Designing a minibinder against a C1q domain-containing protein

The target was the C1q domain-containing protein from Pinctada imbricata: MAPIAFFAELGHTLDKPNVGSPVIFDVVHLNDGNAYNNIHGVFTAPVSGLYHFTLELASPNEGSALHKVRVQMMRSWYVVGYVFLDGDGPYWSKSSATATLHLSRGDDIWVKVMYRDGQAQIAGSSYHSIFSGFLIRSV

The starting binder was: MSEELKELLEKLLKALERVKKVDEELYKEAKEFVEDILSNSDYTENTYFLLRIAFKQVVATIMGKEDFDDDVFDEFLESV

All structures and outcomes here were predicted by a model, and none was measured in an experiment.

The first mutant, A30I+E45K+I53L, was less likely to bind than the start, by the model. Binder I53 had rested against target S76, D108 and W110, whereas leucine kept only D108. K45 lost the glutamate's contact with target H40, while I30 still met target W77. No single change could be blamed.

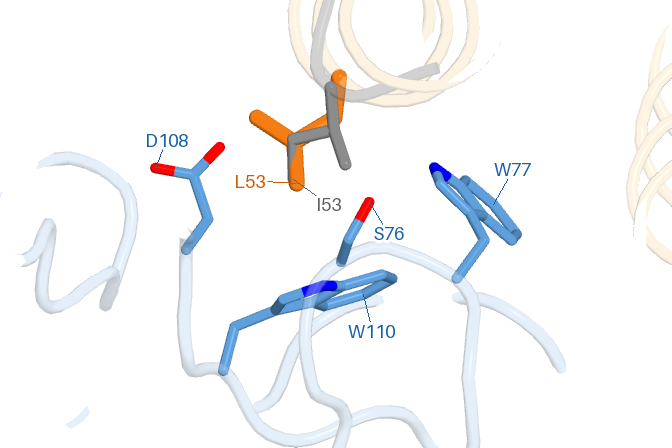
I53L is shown with target S76, W77, D108 and W110, the old side chain in gray, the new in orange and the target residues in blue. In every panel, a dashed line is a polar contact in that particular model; only those that persist from model to model count as bonds in the text.

With E29L+K56E+F68E, predicted affinity decreased sharply, and the binder could not be placed reliably. Binder E29 had hydrogen-bonded to target Y78, and K56 had held the target's G106 backbone and D108 side chain. Glutamate at 56 plausibly turned a salt bridge into repulsion, though that change was not isolated.

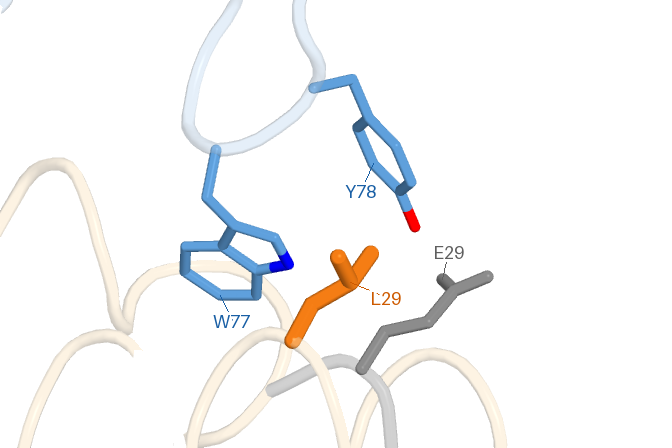
E29L is shown with target W77 and Y78.

A30L decreased predicted affinity. Leucine in helix 2 met target W77, as alanine had, but binder V58 lost contact with that ring. The longer side chain may have crowded its neighbours around the tryptophan.

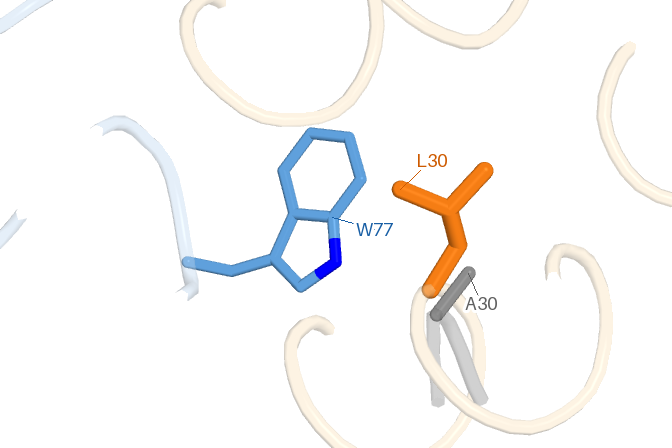
A30L appears beside target W77.

The model judged E45D+I53M+D69E less likely to bind. M53 added target V42 to its contacts, and E69 formed a salt bridge with target R105, while the shorter D45 only grazed target H40. The added contacts did not make a better design, and the cause remained unclear.

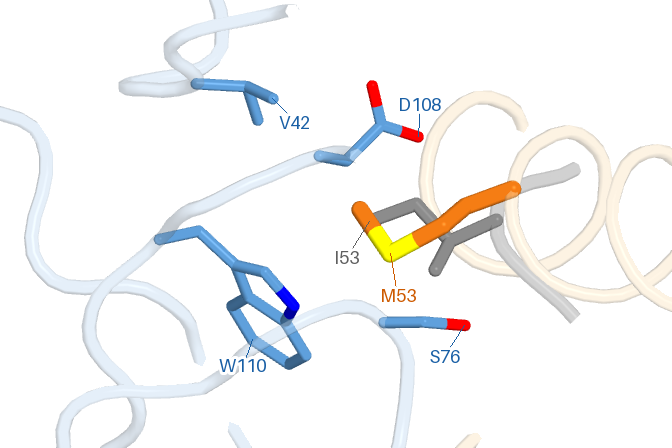
I53M is shown with target V42, S76, D108 and W110.

E66D left predicted affinity about the same. Neither acid at this loop position held a steady contact with the target. Elsewhere, binder F68 gained a backbone hydrogen bond to target R105, and binder V58 left target W77. The start remained the running best.

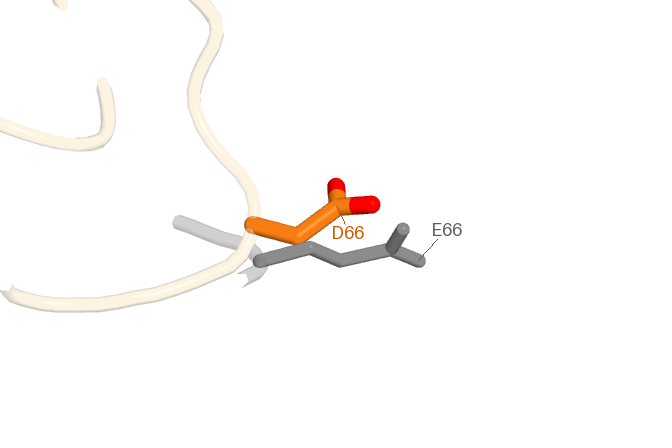
E66D is shown with no target residue close enough to draw.

L50F, in helix 3, made the design less likely to bind, by the model. Phenylalanine kept target W110 and also reached P22, but the salt bridge between binder D36 and target K112 disappeared. Fitting the ring may have shifted the binder.

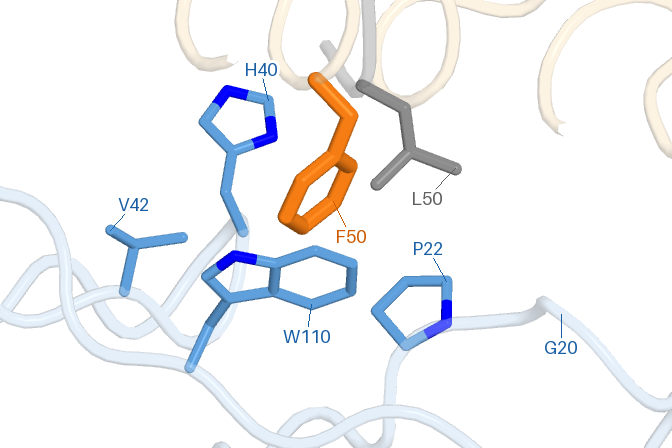
L50F appears among target G20, P22, H40, V42 and W110.

For F33W+K56Y+D67Q, predicted affinity fell steeply, and no dependable complex emerged. Binder F33 had lain against target W77 and W110, where tryptophan may have been too large. Tyrosine at 56 could not replace the salt bridge to target D108, again suggesting that the lysine mattered.

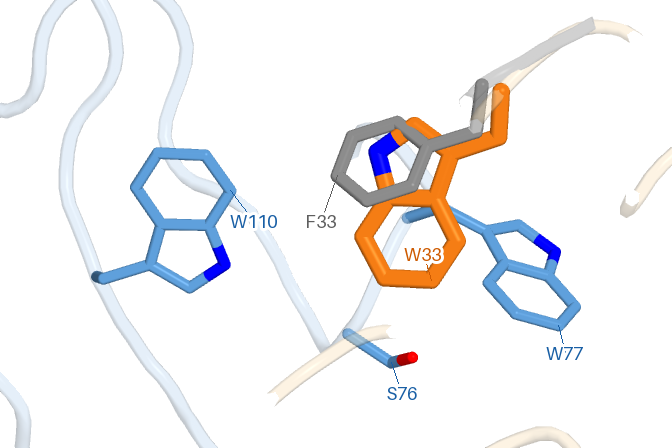
F33W is laid onto the earlier design's pose, with target S76, W77 and W110.

D67V increased predicted affinity. The loop aspartate had only brushed target R105, and valine only brushed G106. However, neighbouring binder F68 now settled against target T44, P46 and R105, although binder A30 and V58 left target W77. Removing the acid probably helped indirectly, through the loop's arrangement. This mutant became the running best.

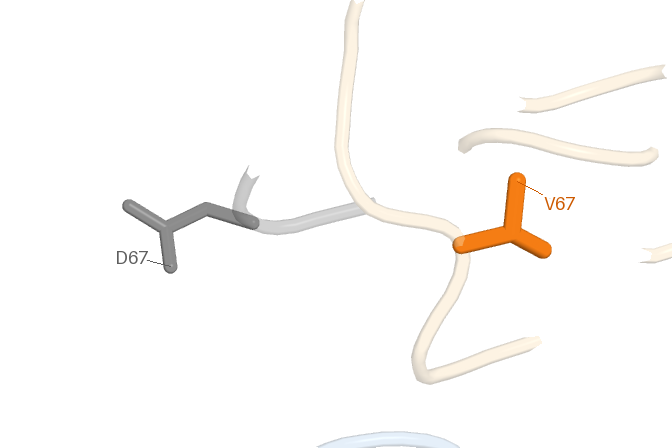
D67V is shown with the old binder laid onto the new pose and no target residue close enough to draw.

On that background, L50V decreased predicted affinity. Leucine here had touched target W77 and W110, while valine touched P22 and W110. Binder A30 and V58 regained target W77, so the contacts gave no clear explanation.

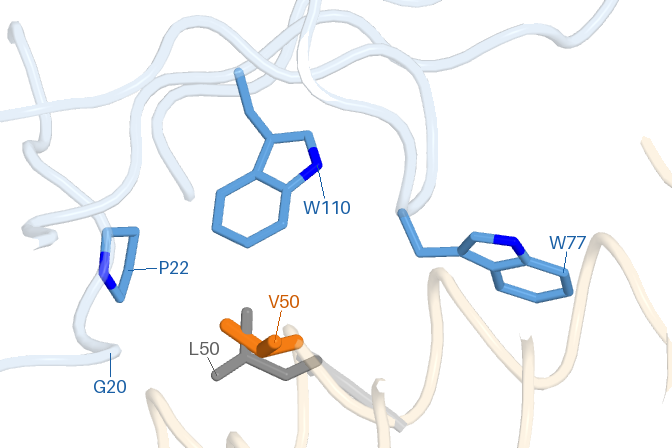
L50V is shown with target G20, P22, W77 and W110.

V67E+D69T was less likely to bind than the running best, by the model. Both new side chains met target R105, E67 through a salt bridge, but binder F68 lost target T44, P46 and R105. An exposed charge pair may have been poor compensation for that packing.

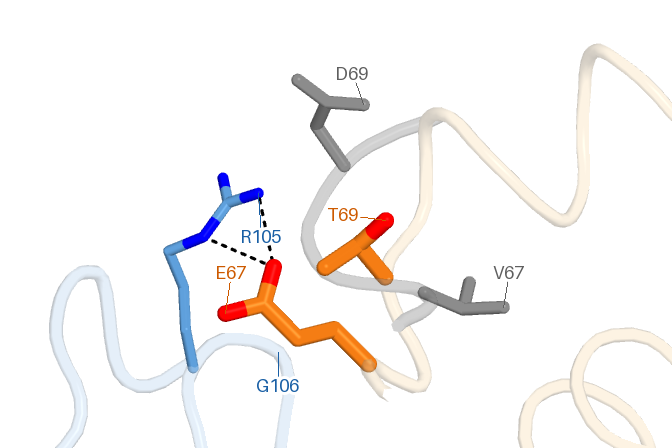
V67E+D69T is shown with target R105 and G106, the old binder laid onto the new pose.

D23E brought a large decrease in predicted affinity, and the model found no convincing placement. Binder D23 had made no steady target contact, so lost contacts could not explain this. The short aspartate may have supported the shape of its loop.

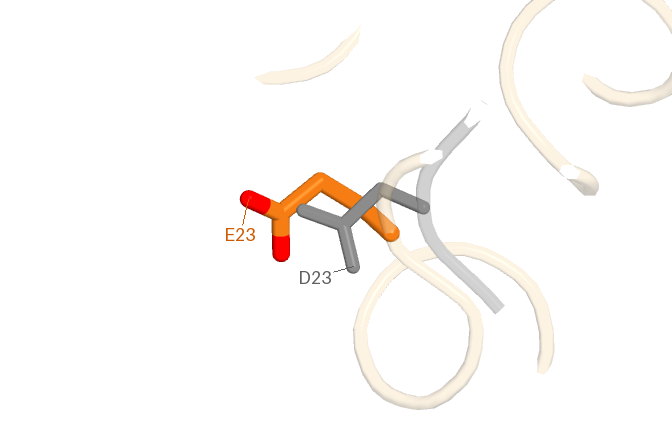
D23E is laid onto the earlier design's pose, with no target residue close enough to draw.

With A60K+E66D, the design was more likely to bind, by the model. Alanine in helix 3 had made no lasting contact, but K60 hydrogen-bonded to target S104 and formed a salt bridge with target D107. Position 66 touched target R105 before and after. Since E66D alone had been neutral on an earlier background, lysine was the likelier cause. Both changes joined D67V in the running best.

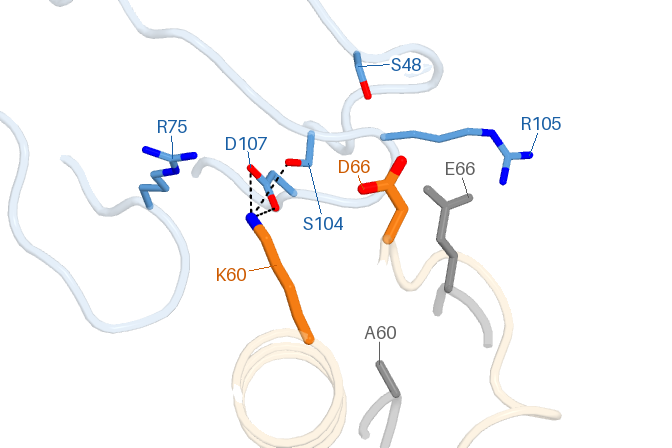
A60K+E66D appears with target S48, R75, S104, R105 and D107.

F33Y+F49W decreased predicted affinity greatly. Y33 kept target W77 and W110, while W49 gained a hydrogen bond to target H40 but lost V42. Burying a hydroxyl without a partner is costly, and that may have happened beside the two tryptophans, but this mutant did not separate the changes.

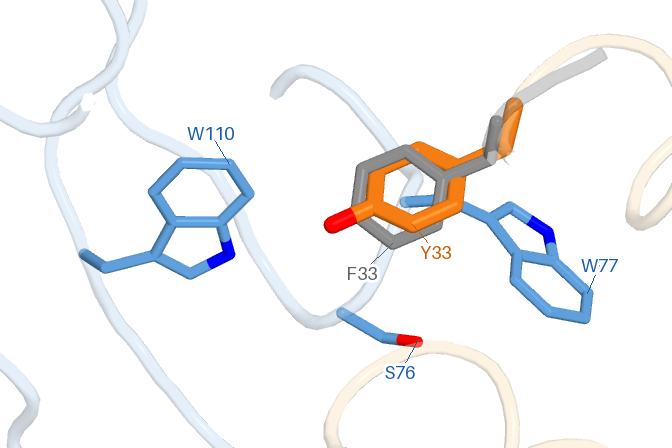
F33Y is shown with target S76, W77 and W110.

For A30V+L50V+D69T, predicted affinity increased. V30 kept target W77, V50 added it to contacts with P22 and W110, and T69 reached target R105. Binder D23 replaced E29 in hydrogen-bonding to target Y78, and binder D66 bonded to target S104, while binder F33 lost target W110. L50V alone had been unfavorable, so its effect apparently depended on its surroundings or was outweighed. All three changes were carried forward.

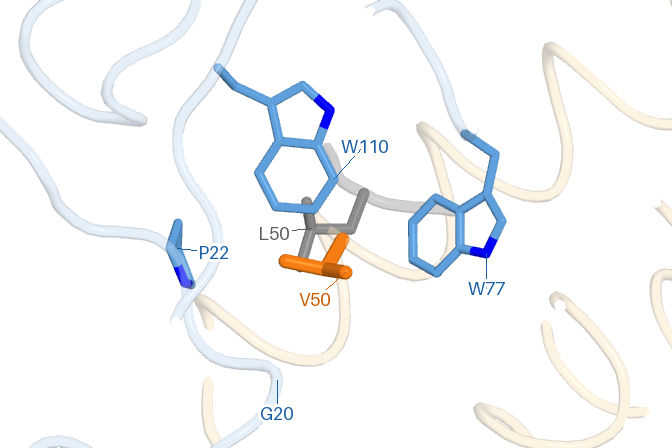
L50V appears among target G20, P22, W77 and W110.

N46D+F49W was about as likely to bind as the running best, by the model, and was not kept. D46 touched target P22 as asparagine had, and W49 kept target H40 while losing V42. This tolerance pointed to F33Y as the likelier problem in F33Y+F49W.

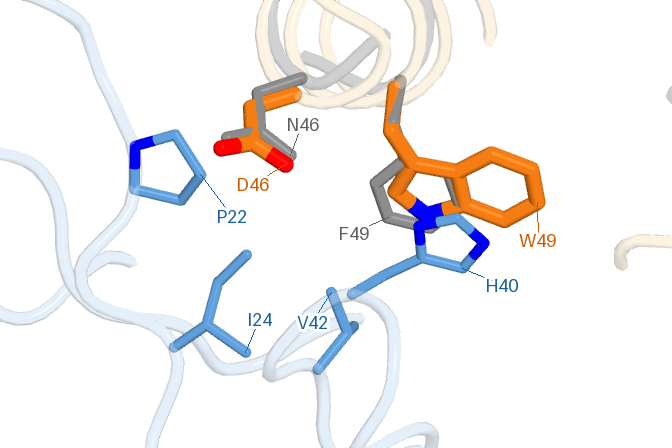
N46D+F49W is shown with target P22, I24, H40 and V42.

V67E on its own sharply decreased predicted affinity. Glutamate kept target R105 and hydrogen-bonded to target S48, but binder D66 lost a hydrogen bond to target S104, and binder T69 and Q57 left target R105 and W77, respectively. As with the earlier acids at 67, negative charge seemed to suit this loop position poorly.

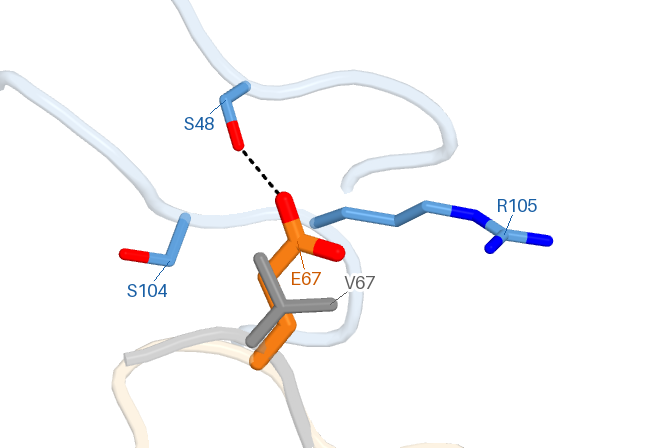
V67E appears with target S48, S104 and R105.

E29R+F33H+D66N was far less likely to bind, by the model. R29 gained a hydrogen bond to the backbone of target W77, and H33 touched target G20 and W77, but N66 lost the aspartate's hydrogen bonds to target S104. That loss, or a more polar ring at 33, could have contributed.

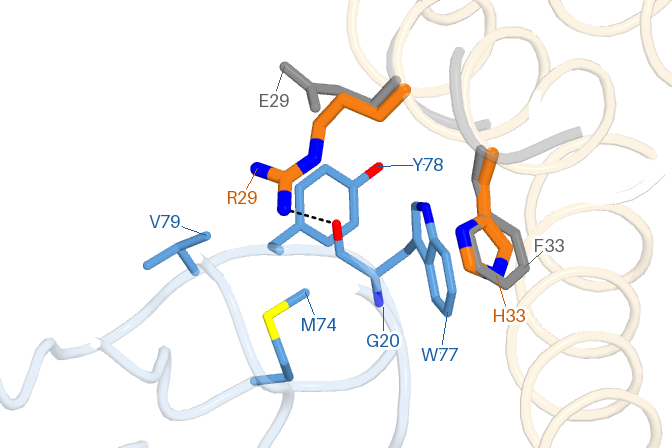
E29R and F33H are shown with target G20, M74, W77, Y78 and V79.

The best design overall carried A30V+L50V+A60K+E66D+D67V+D69T. By the model, it was far more likely to bind than the start, and its interface was predicted with confidence.

Its sequence was: MSEELKELLEKLLKALERVKKVDEELYKEVKEFVEDILSNSDYTENTYFVLRIAFKQVVKTIMGKDVFTDDVFDEFLESV

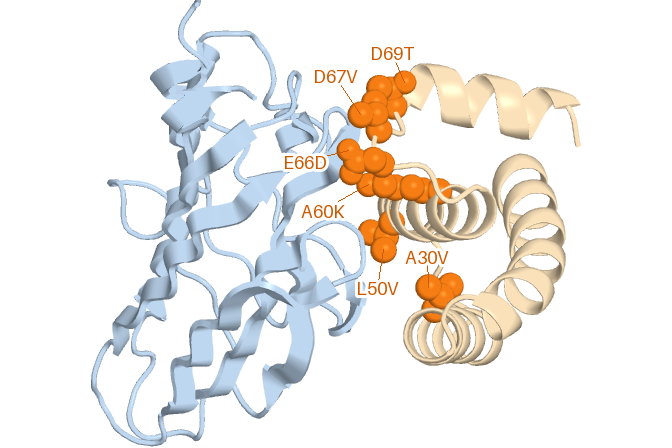
The whole final complex is shown with the target pale blue, the binder pale orange and the side chains that differ from the start as orange spheres.

The predictions favored a closely fitted nonpolar surface around target W77 and W110. Binder L26, V30, F33, V50, I53 and A54 supplied it, while F49 covered target H40 and V42 and Q57 hydrogen-bonded to target S76. The preferred side chains were small at 30, aliphatic at 50, phenylalanine at 33 and isoleucine at 53, although the last two were only varied alongside other changes.

Beside that patch, the model favored lysines at binder 56 and 60, facing target D108 and D107. In the following loop it favored aspartate at 66 against target S104, with valine at 67 and threonine at 69 against target R105. Binder 23, which ended up bonded to target Y78, fared better as aspartate than as glutamate.

The predictions argued against leucine at 30, phenylalanine at 50 and an acid at 67, and less directly against larger or more polar rings at 33 and the loss of K56. A new hydrogen bond or salt bridge did not by itself ensure higher predicted affinity, particularly when neighbouring residues lost their contacts.